Client: The target is an HPt domain-containing protein from Intrasporangiaceae, possibly just one domain of it.

Its sequence: MAAEQLSGPVCHGLTAEELDPGALTRLASELESDELARSIAHTYLRMLDARLTRAASALERRDEVAAMDVLLSLRVSSATVGLVRLESAVRCVIDAVRRGEHELARQRGASMRGLADGARLALCSHLETQLEVRRDAHLEHPHVVVPHLRPVVDRPL

The starting minibinder, 83 residues long: MSKKLKELLIGLVTGQFDLYYEASGSKDLGEIKEFLKKLADKIKDDNFEEAKKLVEEYEKSKEAKDAGSKFAIKKILEILKNN

Co-folded model of the target and the binder:
Amino acid sequence: MAAEQLSGPVCHGLTAEELDPGALTRLASELESDELARSIAHTYLRMLDARLTRAASALERRDEVAAMDVLLSLRVSSATVGLVRLESAVRCVIDAVRRGEHELARQRGASMRGLADGARLALCSHLETQLEVRRDAHLEHPHVVVPHLRPVVDRPL
Amino acid sequence: MSKKLKELLIGLVTGQFDLYYEASGSKDLGEIKEFLKKLADKIKDDNFEEAKKLVEEYEKSKEAKDAGSKFAIKKILEILKNN
């Protein structure tokens, strides 16, 4: 099959494949706590920009140890909250770092950072949808949106 | 232990564990982050038996009694014991 897939599965449902909606449910089951799972997702959002900045800085310095530390953390935490597209992009940066391809790693790092806004929107939207499903009364018309505060994650720790 | 599994362990310690403790708002966060750093260092250096001992000693601490910590410890030990 000549159209052997490129390792980039960007072909389908960018919005639908930004987020695995089952990931937080599985996390909540493993933790035996819906509330902790939701808190973890919000914490991930609060820390995301700082982690992406650390990754970019390490890649710019060609510091492979520092880059791998934060990239491995991003890969696992992104998978944990279900951000499958971002996790895949992180994996592509990791591959370039492993091969010593510093310029490719920087280029892929920039592409990874470009996904941040979409990832935030997808995870925030999912968290809002979870609240709607818990009410259950709004399932007749799935287009009903509960107006909530914007998730502002500008609190450095 | 395979390279991929080692990378998974590092990511669990520095990504998932870190999120658990930040999300929980623990007042002992400094001590927890020191433990996580030591654990990650042992894993990076392929000191898996020492990593396992460190986690087992941490598990005996009263500070590791919340559900999130118990689950994270269990998951790490399962990987270390099966490899």

What is the site like?

Consultant: It is a helical surface mixing hydrophobic residues, such as I40, L72 and V76, with polar and charged ones, such as S73, S77, R51 and D69. The binder meets it mainly through helix 1. All structures and binding effects here come from computation rather than measurement. Each mutant is built on the best design so far, the incumbent, and compared with it.

Client: Binder G15 grazes target R51, S73 and S77, while binder Y20 rests against target L27, L31 and I40. How does G15Y/Y20F affect the favourability of binding?

Consultant: It is predicted to go down. Y15 presses against the residues glycine grazed, F20 has no stable contact, and binder L19 loses target I40 and Y44. Bulk at position 15 may lever the helix away, though either mutation could be responsible.

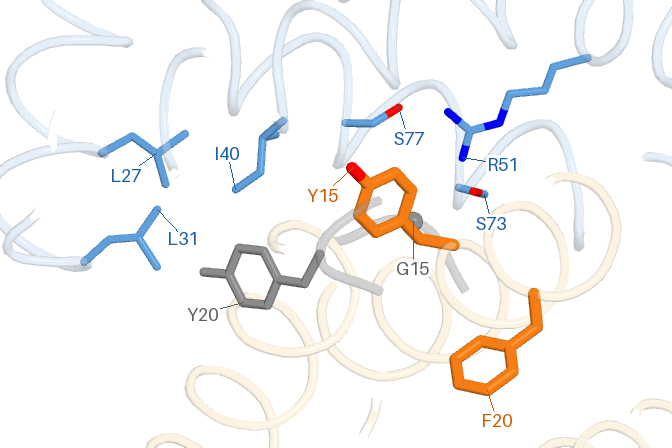
G15Y/Y20F near target L27, L31, I40, R51, S73 and S77, with old side chains gray, new ones orange and target residues blue. The close-ups each come from a single predicted structure, whose polar contacts are dashed; the text counts only contacts that most of the models share.

Client: Should I prioritize G15D/K37E, changing that glycine and a binder lysine with no lasting target contact?

Consultant: No, predicted binding falls sharply. D15 forms a salt bridge with target R51 and E37 stays unengaged, but the binder shifts and its L19 again loses target I40 and Y44. The charge pair apparently cannot make up for disturbed packing.

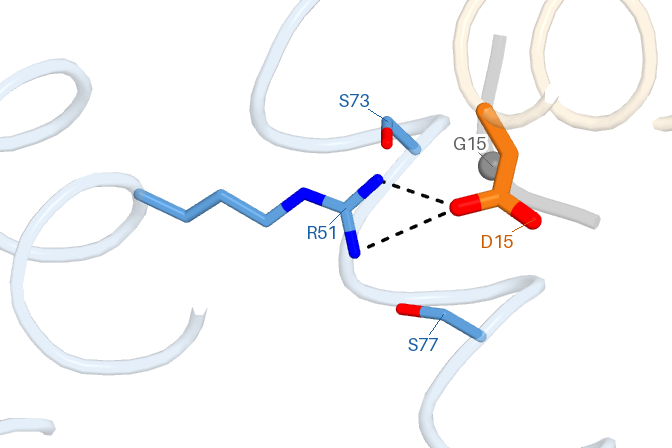
G15D near target R51, S73 and S77.

Client: Binder T14 hydrogen-bonds through its backbone to target R51 and S73. Does T14D improve recognition?

Consultant: No, modelled recognition worsens greatly, and no reliable bound arrangement emerges. Repulsion from nearby target D69 is a plausible cause.

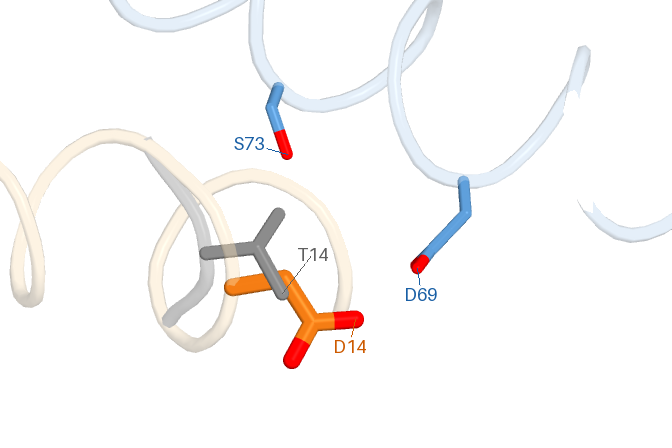
T14D near target D69 and S73.

Client: Binder Q16 only brushes target V76 and T80. Is Q16N better, worse or the same as the incumbent?

Consultant: About the same, by prediction. The shorter amide hydrogen-bonds to target T80 and the backbone of S77. Losses elsewhere, including binder D18's salt bridge to target R51, may cancel the gain.

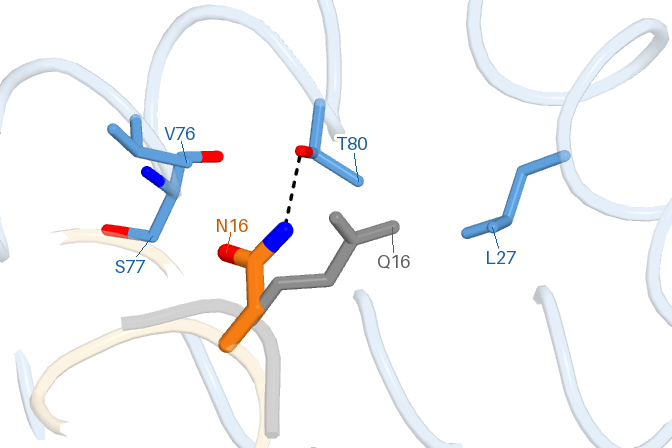
Q16N with target L27, V76, S77 and T80.

Client: Binder E7 lies against target L72 and pairs with R98; binder G11 skims target L72, S73 and V76. What does E7F/G11Y do to the favourability of binding?

Consultant: It drops steeply in the prediction, leaving no convincing complex. Losing the salt bridge could hurt, as could forcing a ring into a glycine's space; the pair cannot separate these.

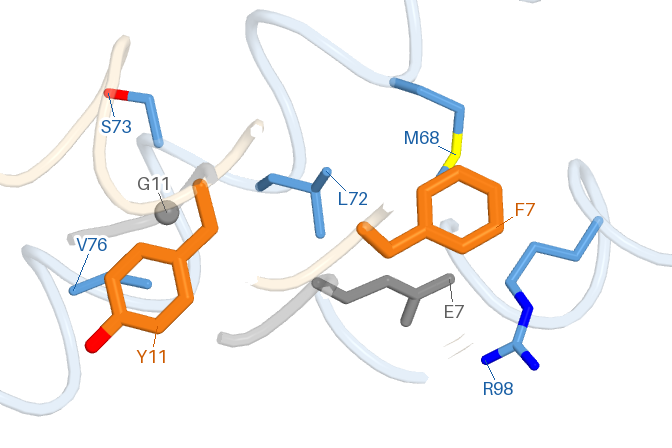
E7F/G11Y near target M68, L72, S73, V76 and R98.

Client: Binder A40, in helix 2, has no consistent target contact. Is A40M worth prioritizing?

Consultant: No, expected binding falls a long way. M40 also stays off the target. Binder Q16 gains a hydrogen bond to target T80, and binder F71 replaces Y20 against target L27, but these contacts don't explain the drop.

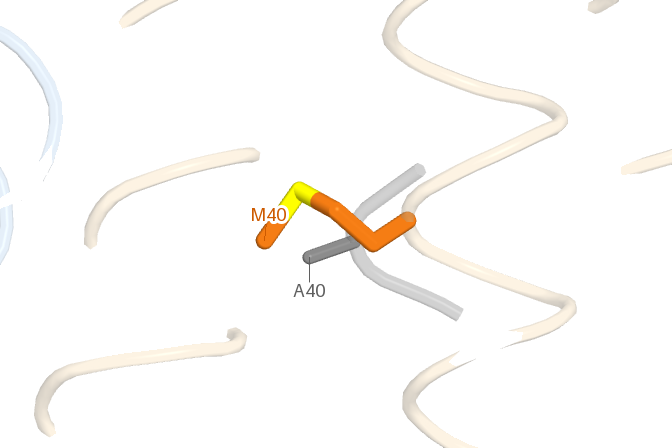
A40M, with no target residue close enough to draw.

Client: Binder L19 nestles among target I40, T43, Y44 and S77. Does L19G improve recognition?

Consultant: No, predicted recognition is far worse, with no dependable placement of the binder. Glycine probably empties a hydrophobic patch and loosens the helix too.

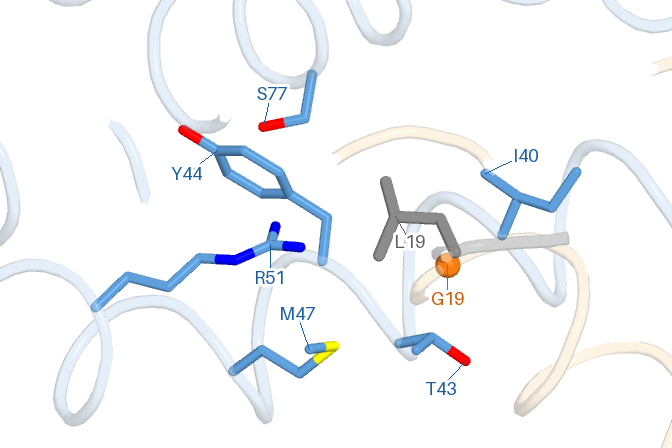
L19G near target I40, T43, Y44, M47, R51 and S77.

Client: Binder I10 leans on target L72. Is I10L better, worse or the same?

Consultant: Far better in predicted binding, so it becomes the incumbent. L10 still meets target L72. Binder T14 gains a hydrogen bond to target D69's backbone, binder Q16 settles against target V76, and the backbone bond to target R51 passes from binder T14 to G15, although binder D18's salt bridge goes. Leucine suits helices better than beta-branched isoleucine and may seat this one more comfortably.

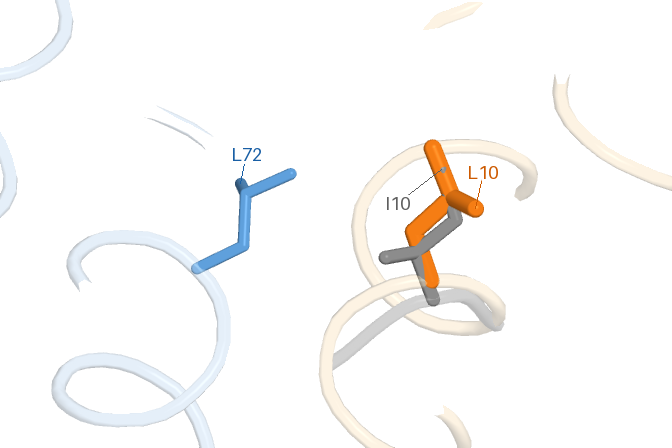
I10L beside target L72.

Client: With I10L carried forward, binder T14 hydrogen-bonds to target D69 and S73, and binder G15 to target R51 and S73. How does T14L/G15D affect favourability?

Consultant: Computed favourability goes down. L14 touches target D69 without threonine's hydrogen bonds. Binder D15 and D18 form salt bridges with target R51, but the binder moves and its L19 loses target I40. Again, new charge pairs seem to come at the expense of fit.

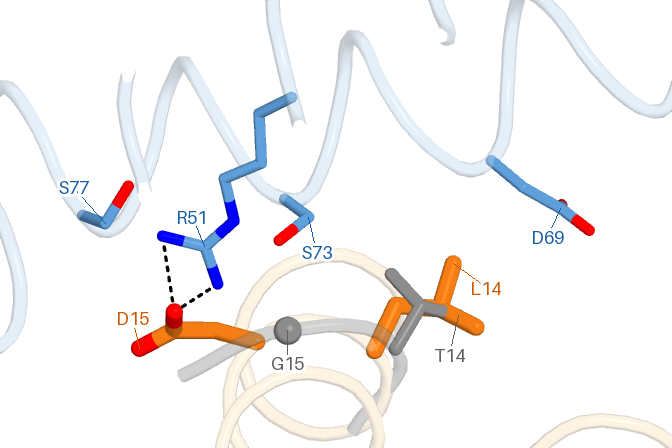
T14L/G15D near target R51, D69, S73 and S77.

Client: Should I prioritize T14D on this incumbent, replacing the threonine bonded to target D69 and S73?

Consultant: No, predicted binding falls heavily. The binder shifts, and D14 merely rests against target S73. As before, a carboxylate probably sits poorly beside target D69.

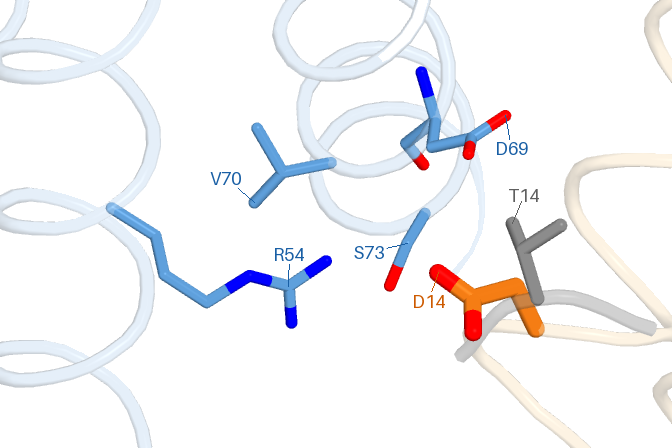
T14D near target R54, D69, V70 and S73.

Client: Binder E22 pairs with target R46 and touches M47, while binder A40 stays off the interface. Does E22R/A40M improve recognition?

Consultant: No, it is predicted to worsen greatly. R22 keeps target M47 but loses the salt bridge, and M40 remains unengaged. Charge reversal may hurt, but A40M alone does harm in the starting design, so the blame is uncertain.

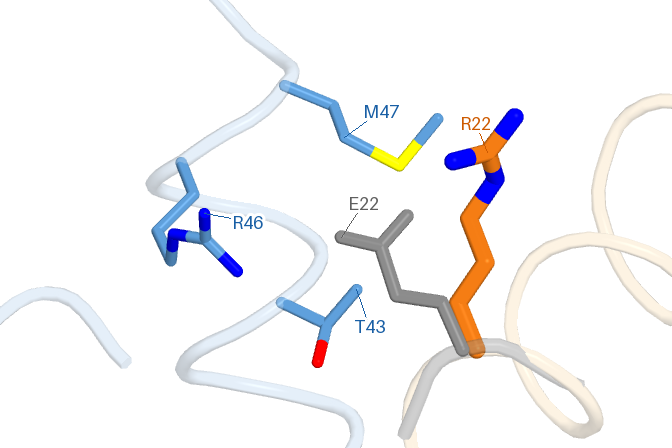
E22R near target T43, R46 and M47.

Client: Binder Q16 now sits against target V76 and S77. Is Q16N better, worse or the same here?

Consultant: Far worse, as modelled. N16 keeps both contacts and hydrogen-bonds to target S77 and T80. However, binder T14 loses its bond to target D69, binder E22 leaves target M47, and binder K75 loses its salt bridge to target E30. The shorter side chain may gain its bonds by straining the wider interface.

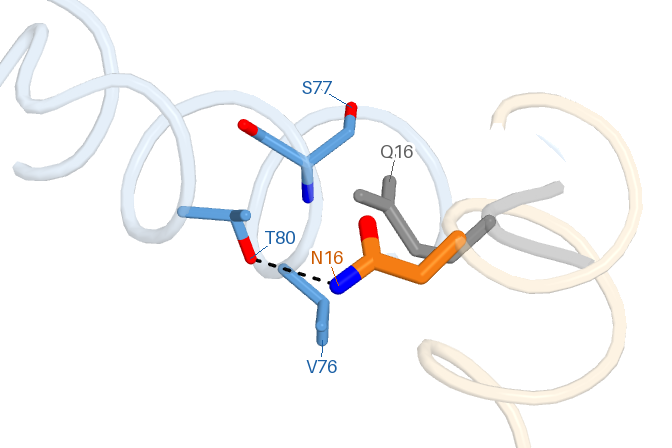
Q16N near target V76, S77 and T80.

Client: Binder L12 contacts target V76. How does L12E affect the favourability of binding?

Consultant: The prediction has it far lower. E12 still reaches target V76, but the binder's E22 and K75 lose target M47 and E30, respectively. A charge against valine is likely costly, since it must shed water without gaining a partner.

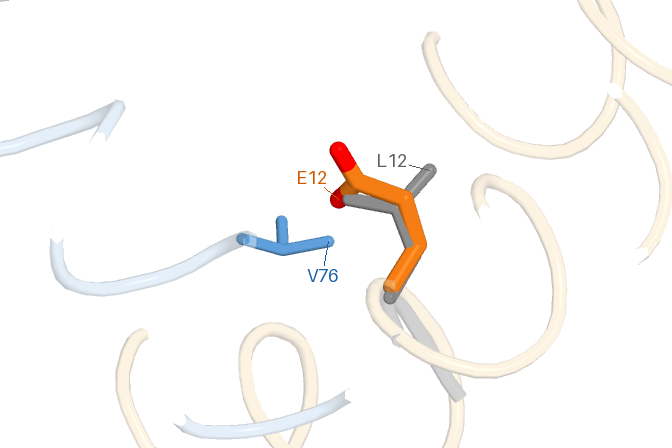
L12E beside target V76.

Client: Should I prioritize Q16N/A40M, changing both the binder glutamine against target V76 and S77 and the noncontacting alanine?

Consultant: Yes, predicted binding rises, making this the incumbent. N16 hydrogen-bonds to target T80 and the backbone of S77, while M40 just reaches target D69. Q16N alone hurts the I10L design and A40M alone hurts the starting one, so they may depend on each other. The contacts don't show how.

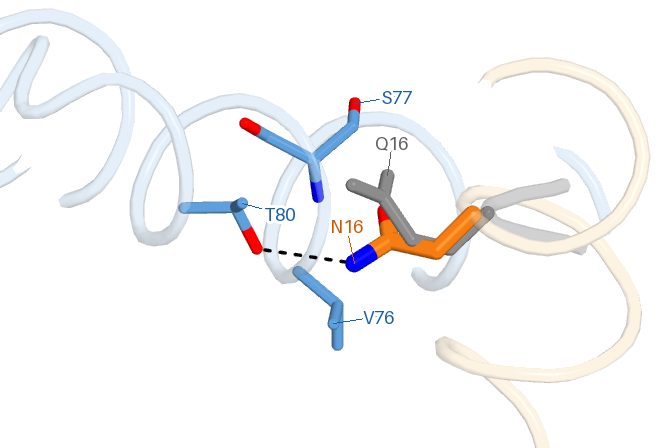
Q16N near target V76, S77 and T80.

Client: Binder S24 lightly touches target L36, as binder M40 does target D69. Does S24V/M40P improve recognition?

Consultant: No, computed recognition deteriorates badly, with no trustworthy bound structure. Proline probably disrupts helix 2, though valine may contribute.

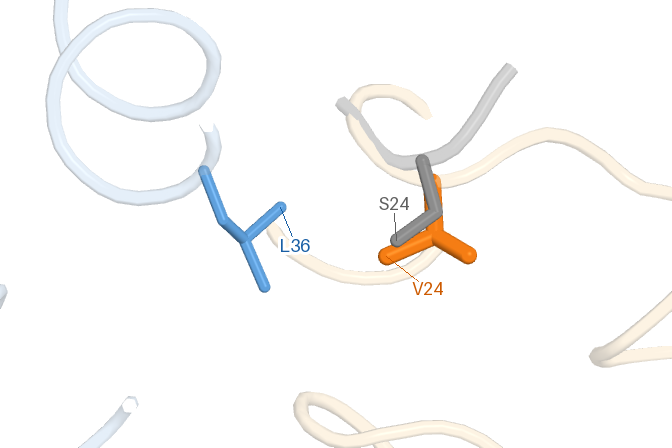
S24V beside target L36.

Client: Binder L19 is tucked against target I40, T43 and Y44. Is L19R better, worse or the same?

Consultant: Far worse by prediction, and the binder finds no settled position. Together with L19G, this suggests that the patch needs hydrophobic bulk.

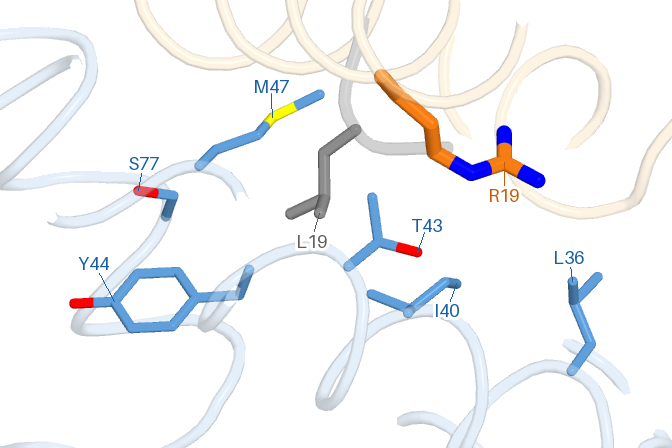
L19R laid onto the incumbent's pose, near target L36, I40, T43, Y44, M47 and S77.

Client: Which design comes out best overall?

Consultant: I10L/Q16N/A40M, which has a confidently modelled interface and is predicted to bind far better than the start.

Its sequence: MSKKLKELLLGLVTGNFDLYYEASGSKDLGEIKEFLKKLMDKIKDDNFEEAKKLVEEYEKSKEAKDAGSKFAIKKILEILKNN

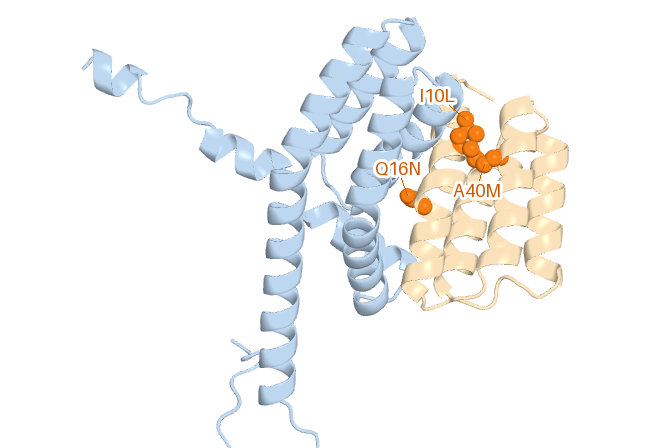
The final complex, with target pale blue, binder pale orange and side chains that differ from the start as orange spheres.

Client: What does this target want from a binder?

Consultant: The predictions favor a closely seated helix 1 with hydrophobic side chains: binder L10 on target L72, binder L8 and L12 on target V76, and binder L19, Y20 and A23 around target I40. Between these, they favor compact residues: binder T14 against target S73, binder G15 offering its backbone to target R51, and binder N16 bonding to target S77 and T80, though N16 helps only alongside binder M40. Salt bridges from binder E7, K44 and K75 reach target R98, D69 and E30, respectively, and binder F71 covers target L27 and L31.

On the binder, the predictions argue against acids at 12 or 14 and glycine or arginine at 19. Larger residues at 11 or 15, arginine at 22 and proline at 40 also look unfavourable, though each appears only in double mutants. A new salt bridge or hydrogen bond does not by itself promise better predicted binding, since contacts elsewhere may be lost.